# Shaping a helical minibinder against a DUF3010 protein

The target was a DUF3010 domain-containing protein from Gammaproteobacteria, possibly just one domain of it.

Target sequence: MKICGVEIKGTEAVICLLNYQEGLFSLPECRVRKVEFSKQNRTGDIRYFQSTFAKLMQDYQIERVVIKERPLKGKFAGGALGFKMEAAIQLIEELEVELMTASELKNILKKNPVSVEFSETGLKVFQEQAFTVAYARHMHIQYPNSDLPE

Starting binder, 68 residues: QKKLKNIYIILLLMLMVLKQIRRHLKKEAKKNGESESEVKIKYKKAEKELIERAKRKIEEEEEKEKKQ

All structures here were computed, and every change in binding is a model's prediction rather than a measurement.

The starting binder made most of its contacts through its first helix. Its Ile9, Leu12, Leu13, Met14, Met16 and Val17 covered a largely nonpolar surface between the target's Leu24–Leu27 strand region and its Val114, Val116, Thr121 and Tyr135. Farther along, binder Gln20, Arg23 and His24 met the target's Lys110–Pro113 stretch. The second helix brought Leu50, Arg53 and Ala54 against target Glu22–Leu24.

## Round 1: Leu12Ile/Ala54Val

The result was a predicted loss. Binder Ile12 still touched target Val116 and Glu120, and Val54 still touched target Leu24. Elsewhere some contacts formed, but binder Ile9 left target Leu27 and Met14 left target Leu24. Both new side chains branch close to the backbone, which may have disturbed the helices' fit.

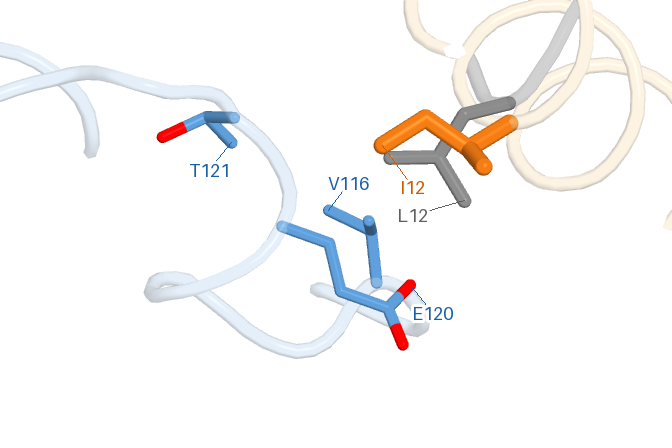
Leu12Ile near target Val116, Glu120 and Thr121, with the old side chain in gray, the new one in orange and target residues in blue. Throughout, dashed lines are the polar contacts of just the one model drawn; only those that persist from model to model count as bonds in the text.

## Round 2: Lys2Ala/Met14Lys

By the model, this variant was far less likely to bind, and it could not be placed reliably. Binder Lys2 had formed a salt bridge with target Glu29, while Met14 had rested on target Leu24. Removing that charge pair, putting a charge beside a leucine, or both could have been responsible.

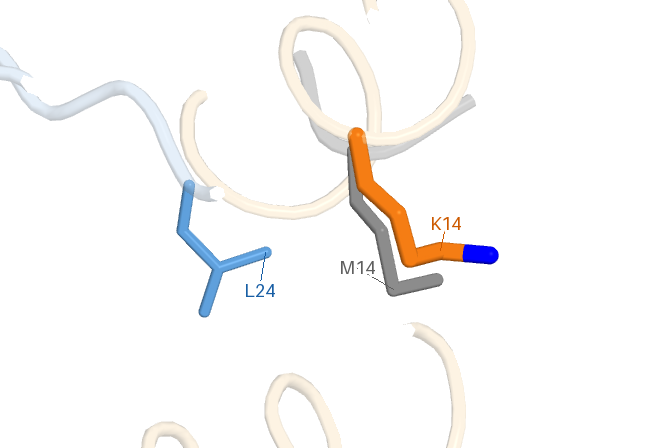
Met14Lys beside target Leu24.

## Round 3: Ile9Tyr/Leu12Asn

A large predicted loss followed, with no trustworthy binding arrangement. Binder Ile9 had lain against target Leu27 and Thr121, and Leu12 against target Val116 and Glu120. A bulky ring and a small polar amide were plausibly poor substitutes on this greasy surface.

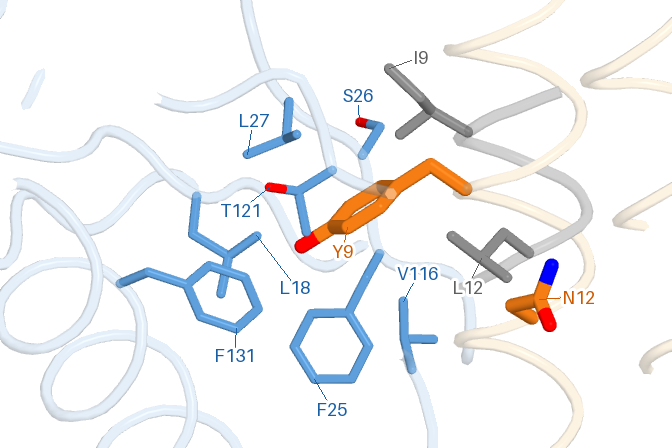
Ile9Tyr/Leu12Asn among target Phe25, Leu27, Val116 and Thr121.

## Round 4: Leu12His/Leu50Tyr

The model rated this pair less likely to bind than the starting design. Binder His12 kept target Val116 but lost Glu120, and both new residues made hydrogen bonds, position 12 to target Ser115 and Tyr50 to the backbone of target Gly23. However, the binder shifted, pulling its Met14 off target Leu24 and its Met16 off target Phe25 and Val114. The added polar contacts apparently did not repay the lost packing.

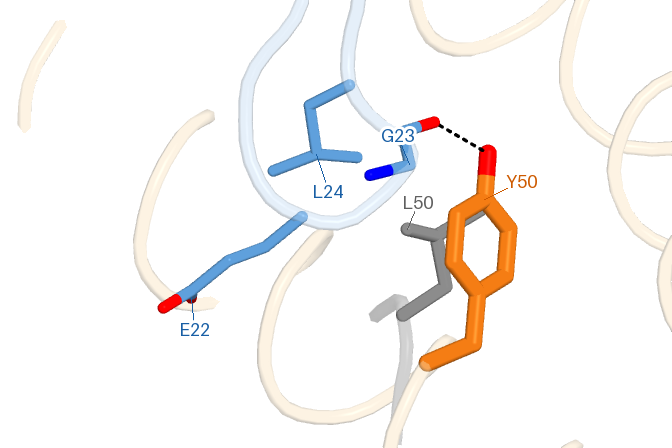
Leu50Tyr next to target Glu22, Gly23 and Leu24.

## Round 5: Val17Ser/Leu50Ile

This pair brought a predicted gain and became the current lead. Binder Val17 had leaned on target Phe25, whereas Ser17 hydrogen-bonded to that residue's backbone and touched target Leu24. A small hydroxyl group can suit a strand's edge, where backbone groups need partners.

Binder Ile50 kept its contact with target Gly23 but loosened from Leu24. Meanwhile, binder Tyr8 gained a hydrogen bond to target Glu120 and Leu12 reached target Thr121, though a few other contacts lapsed. Neither mutation was tested alone, so the credit belonged to the pair.

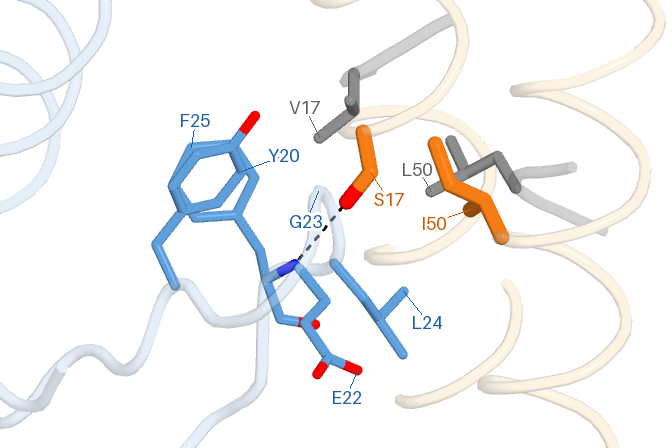
Val17Ser/Leu50Ile along target Gly23, Leu24 and Phe25.

## Round 6: Met16Leu/Lys19Glu

The variant was more likely to bind, by the model, and replaced the current lead, carrying the round 5 mutations with it. Binder Leu16 retained methionine's contacts with target Phe25, Val116 and Tyr135 and added Val114 and Ser115, suggesting that its branched tip filled the site better. Binder Glu19 lay against target Ser115 just as lysine had, so the contacts revealed no role for the charge reversal.

Nearby, binder Gln20 traded its hydrogen bond with target Asn112 for one with the backbone of target Pro113, and binder His24 took over Asn112.

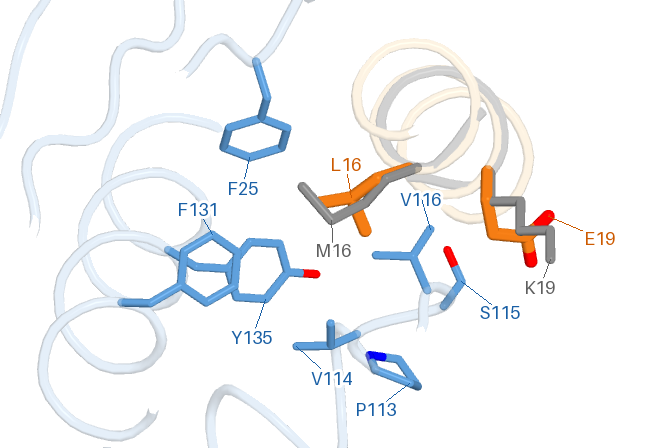
Met16Leu/Lys19Glu with target Phe25, Val114, Ser115, Val116 and Tyr135.

## Round 7: Met14Phe/Lys55Gln

Against the current lead, this was a predicted loss. Binder Phe14 touched target Leu24 as methionine had, and position 55 had no consistent target contact in either form. The hydrogen bond from binder His24 to target Asn112 disappeared, but the contacts did not show why.

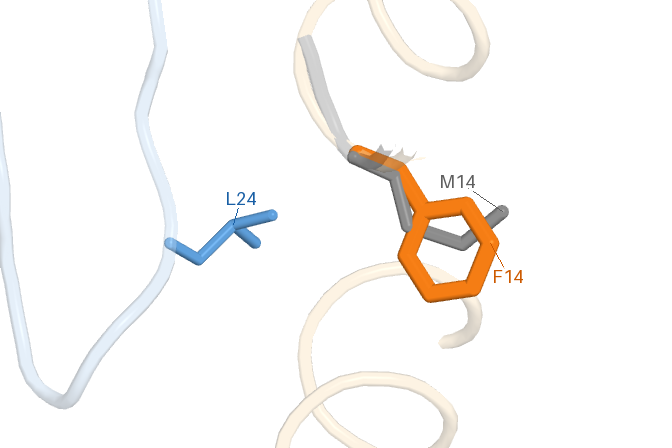
Met14Phe against target Leu24.

## Round 8: Tyr8His/Glu49Arg

Predicted binding was essentially unchanged, and the current lead stayed. Binder His8 preserved tyrosine's hydrogen bond to target Glu120 while giving up the packing. Binder Arg49 only grazed target Glu22, so their opposite charges produced no steady salt bridge.

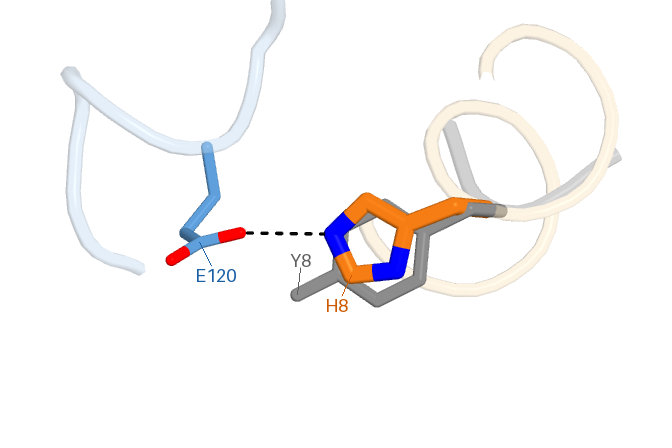
Tyr8His beside target Glu120.

## Round 9: Ile21Glu/Ile50Thr

These mutations made binding less likely in the model. Binder position 21 was marginal to the interface before and after. Binder Ile50 had nestled against target Gly23 and Leu24 in the current lead, but the smaller, more polar threonine only brushed them. That thinner packing was a plausible cause, although the new glutamate could also have contributed.

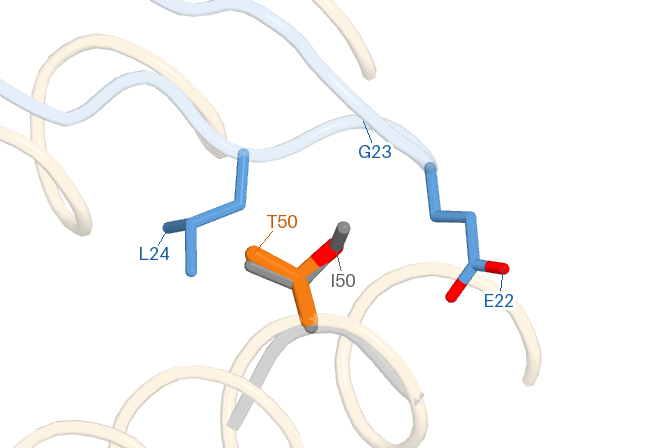
Ile50Thr near target Glu22, Gly23 and Leu24.

## Round 10: Tyr8His/Ile21Leu

The model saw little difference, so neither mutation was kept. This time binder His8 both hydrogen-bonded to and rested against target Glu120, much like tyrosine. Binder Leu21 merely skimmed target Tyr143, remaining as peripheral as isoleucine had been.

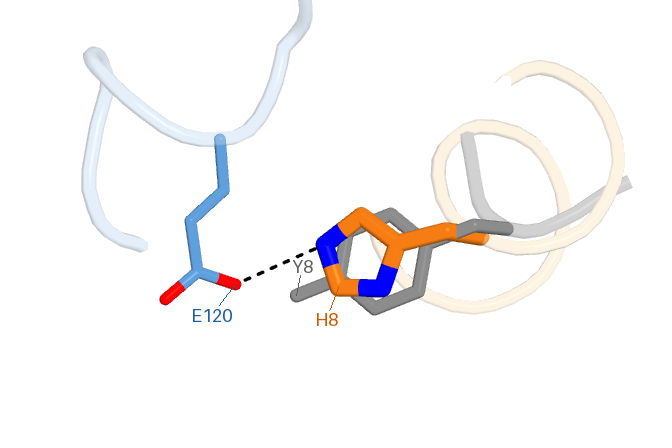
Tyr8His with target Glu120.

## Round 11: Lys27Glu/Arg53His

The prediction came out about level, leaving the current lead in place. Binder Glu27 lost lysine's hydrogen bond to the backbone of target Lys111. Binder His53 gave up arginine's salt bridge and other contacts with target Glu22, instead bonding to the backbone of target Gln21 and touching target Leu24. Binder Arg23 picked up the Lys111 backbone, so these outer contacts seemed replaceable.

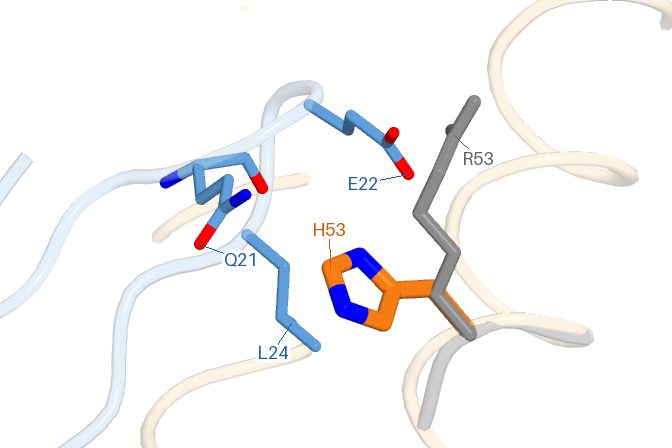
Arg53His among target Gln21, Glu22 and Leu24.

## Round 12: Tyr8His/Gln20Trp

Here the predicted loss was large. Binder Gln20 had hydrogen-bonded to target Tyr135 and the Pro113 backbone. Tryptophan lay against target Met139 and Tyr143 but made neither bond, and binder His24 lost its bond to target Asn112. Binder His8 also let go of target Glu120. Since Tyr8His had been tolerated in other pairings, the tryptophan was the likelier cause.

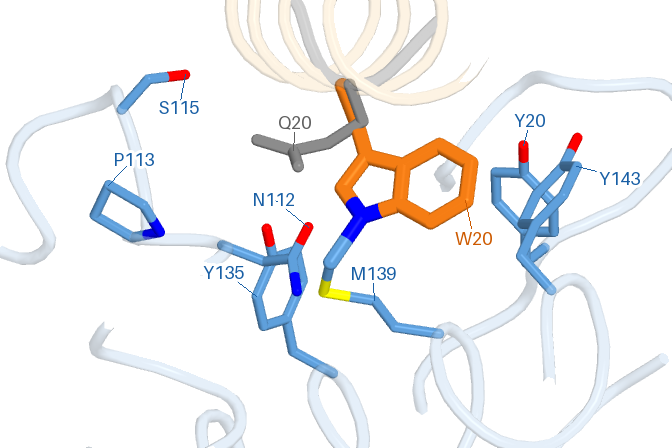
Gln20Trp surrounded by target Asn112, Pro113, Tyr135, Met139 and Tyr143.

## Round 13: Gln20Leu/Lys30Pro

This variant was less likely to bind, according to the model. Binder Leu20 found nonpolar contacts with target Tyr20, Phe25, Met139 and Tyr143, yet glutamine's hydrogen bonds were gone, as was the bond from binder His24 to target Asn112. Binder Lys30 had hardly reached target Glu150, but proline can disrupt a helix, so either mutation might have mattered.

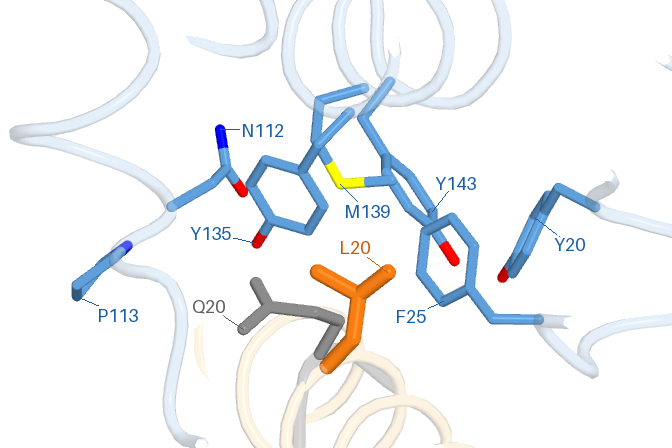
Gln20Leu amid target Tyr20, Phe25, Tyr135, Met139 and Tyr143.

## Round 14: Leu13Gln/Leu16Ala

The predicted chance of binding fell sharply, and the model found no convincing placement. Binder Leu13 had covered target Phe25, Ser26 and Leu27, while Leu16 had bridged target Phe25, Val114–Val116 and Tyr135. Making one polar and trimming the other probably stripped away the nonpolar center of the interface.

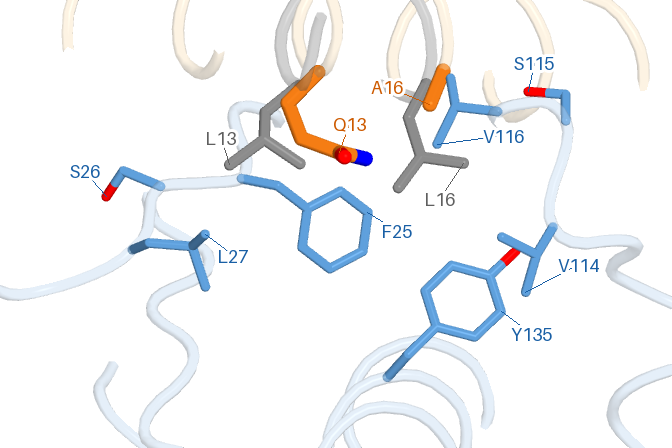
Leu13Gln/Leu16Ala laid onto the earlier design's pose, with target Phe25, Leu27, Val116 and Tyr135.

## Round 15: Tyr8Asp/Lys57Met

No appreciable change was predicted, and the current lead held. Binder Asp8 made no lasting contact with target Glu120, which shares its charge. Binder Met57 kept lysine's contact with target Ser26 but not Leu24. The link from position 8 to Glu120 therefore looked dispensable.

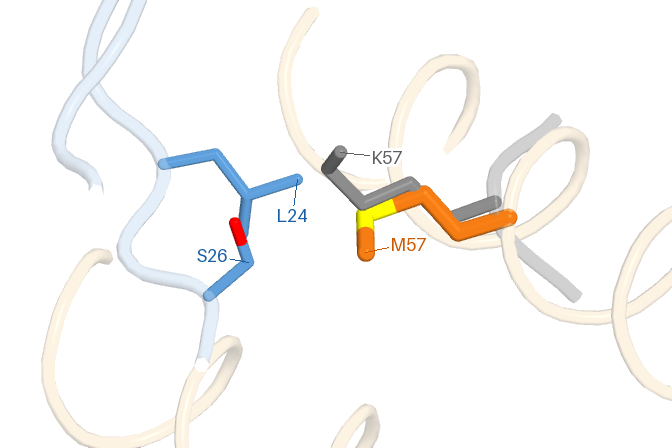
Lys57Met near target Leu24 and Ser26.

## Round 16: Leu16Val/Gln20Ser

The pair produced a steep predicted loss. Binder Val16 still reached target Phe25 and Val116 but no longer Val114, Ser115 or Tyr135. Binder Ser20 made neither of glutamine's hydrogen bonds and scarcely met target Met139 and Tyr143. Both side chains seemed too short for their sites, even though each kept its predecessor's general chemistry.

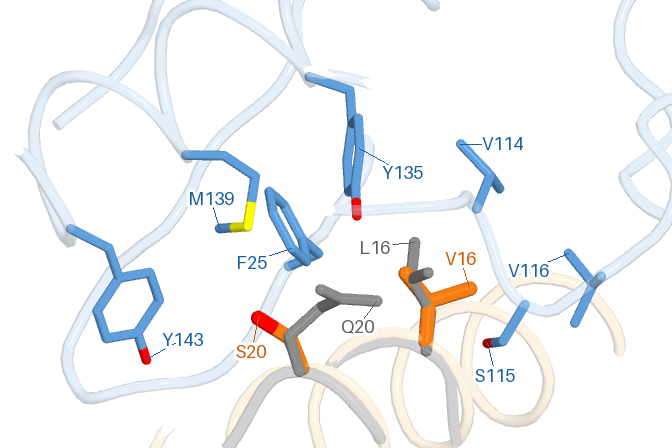
Leu16Val/Gln20Ser facing target Phe25, Val114, Val116, Tyr135 and Met139.

## Round 17: Leu12Met/His24Ser

By the model, binding became much less likely. Binder Met12 held target Val116 and Glu120 but lost Thr121. Binder Ser24 hydrogen-bonded to target Tyr143 in place of histidine's partner, Asn112, and binder Gln20 lost its bonds to target Pro113 and Tyr135. The damage may have come from looser packing, the disrupted polar network, or both.

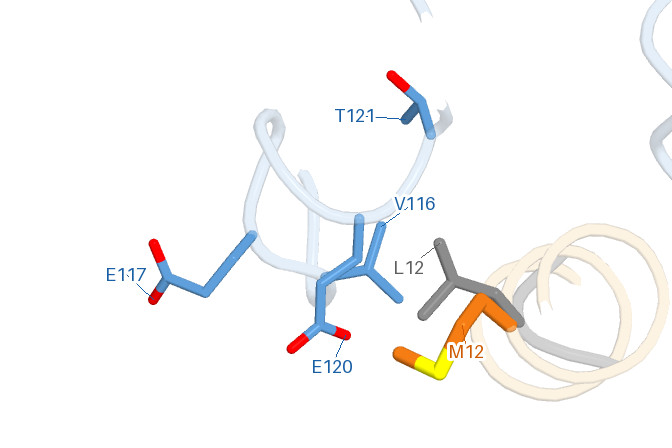
Leu12Met beside target Val116, Glu120 and Thr121.

## The final design

The best design overall was the one from round 6, carrying Met16Leu/Val17Ser/Lys19Glu/Leu50Ile. The model judged it far more likely to bind than the start and was confident in its interface.

Final binder: QKKLKNIYIILLLMLLSLEQIRRHLKKEAKKNGESESEVKIKYKKAEKEIIERAKRKIEEEEEKEKKQ

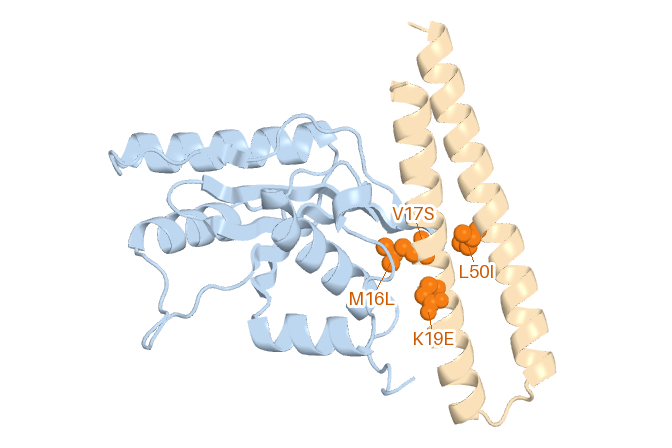
The final complex, with the target in pale blue, the binder in pale orange and side chains that differ from the start as orange spheres.

## What this target wants

Because mutations came in pairs, the preferences at single positions are inferences. The predictions favor a nonpolar helix face built from binder Ile9, Leu12, Leu13, Met14 and Leu16, covering target Leu24, Phe25, Val116, Thr121 and Tyr135. Leucine looks best at 12 and 16: every variant replacing Leu12 fared worse, as did those shortening Leu16.

Beside that face, the predictions favor well-placed polar groups: binder Ser17 for the target's Phe25 backbone, Gln20 for target Pro113 and Tyr135, and His24 for target Asn112. On the second helix, they favor a medium-sized aliphatic residue such as Ile50 against target Gly23 and Leu24. Binder positions 8, 27, 49, 53 and 57 appear more forgiving.

The predictions argue against putting polar, charged or bulky aromatic side chains into the nonpolar face, shrinking the residues that fill it, or trading the hydrogen bonds of binder Gln20 for extra packing.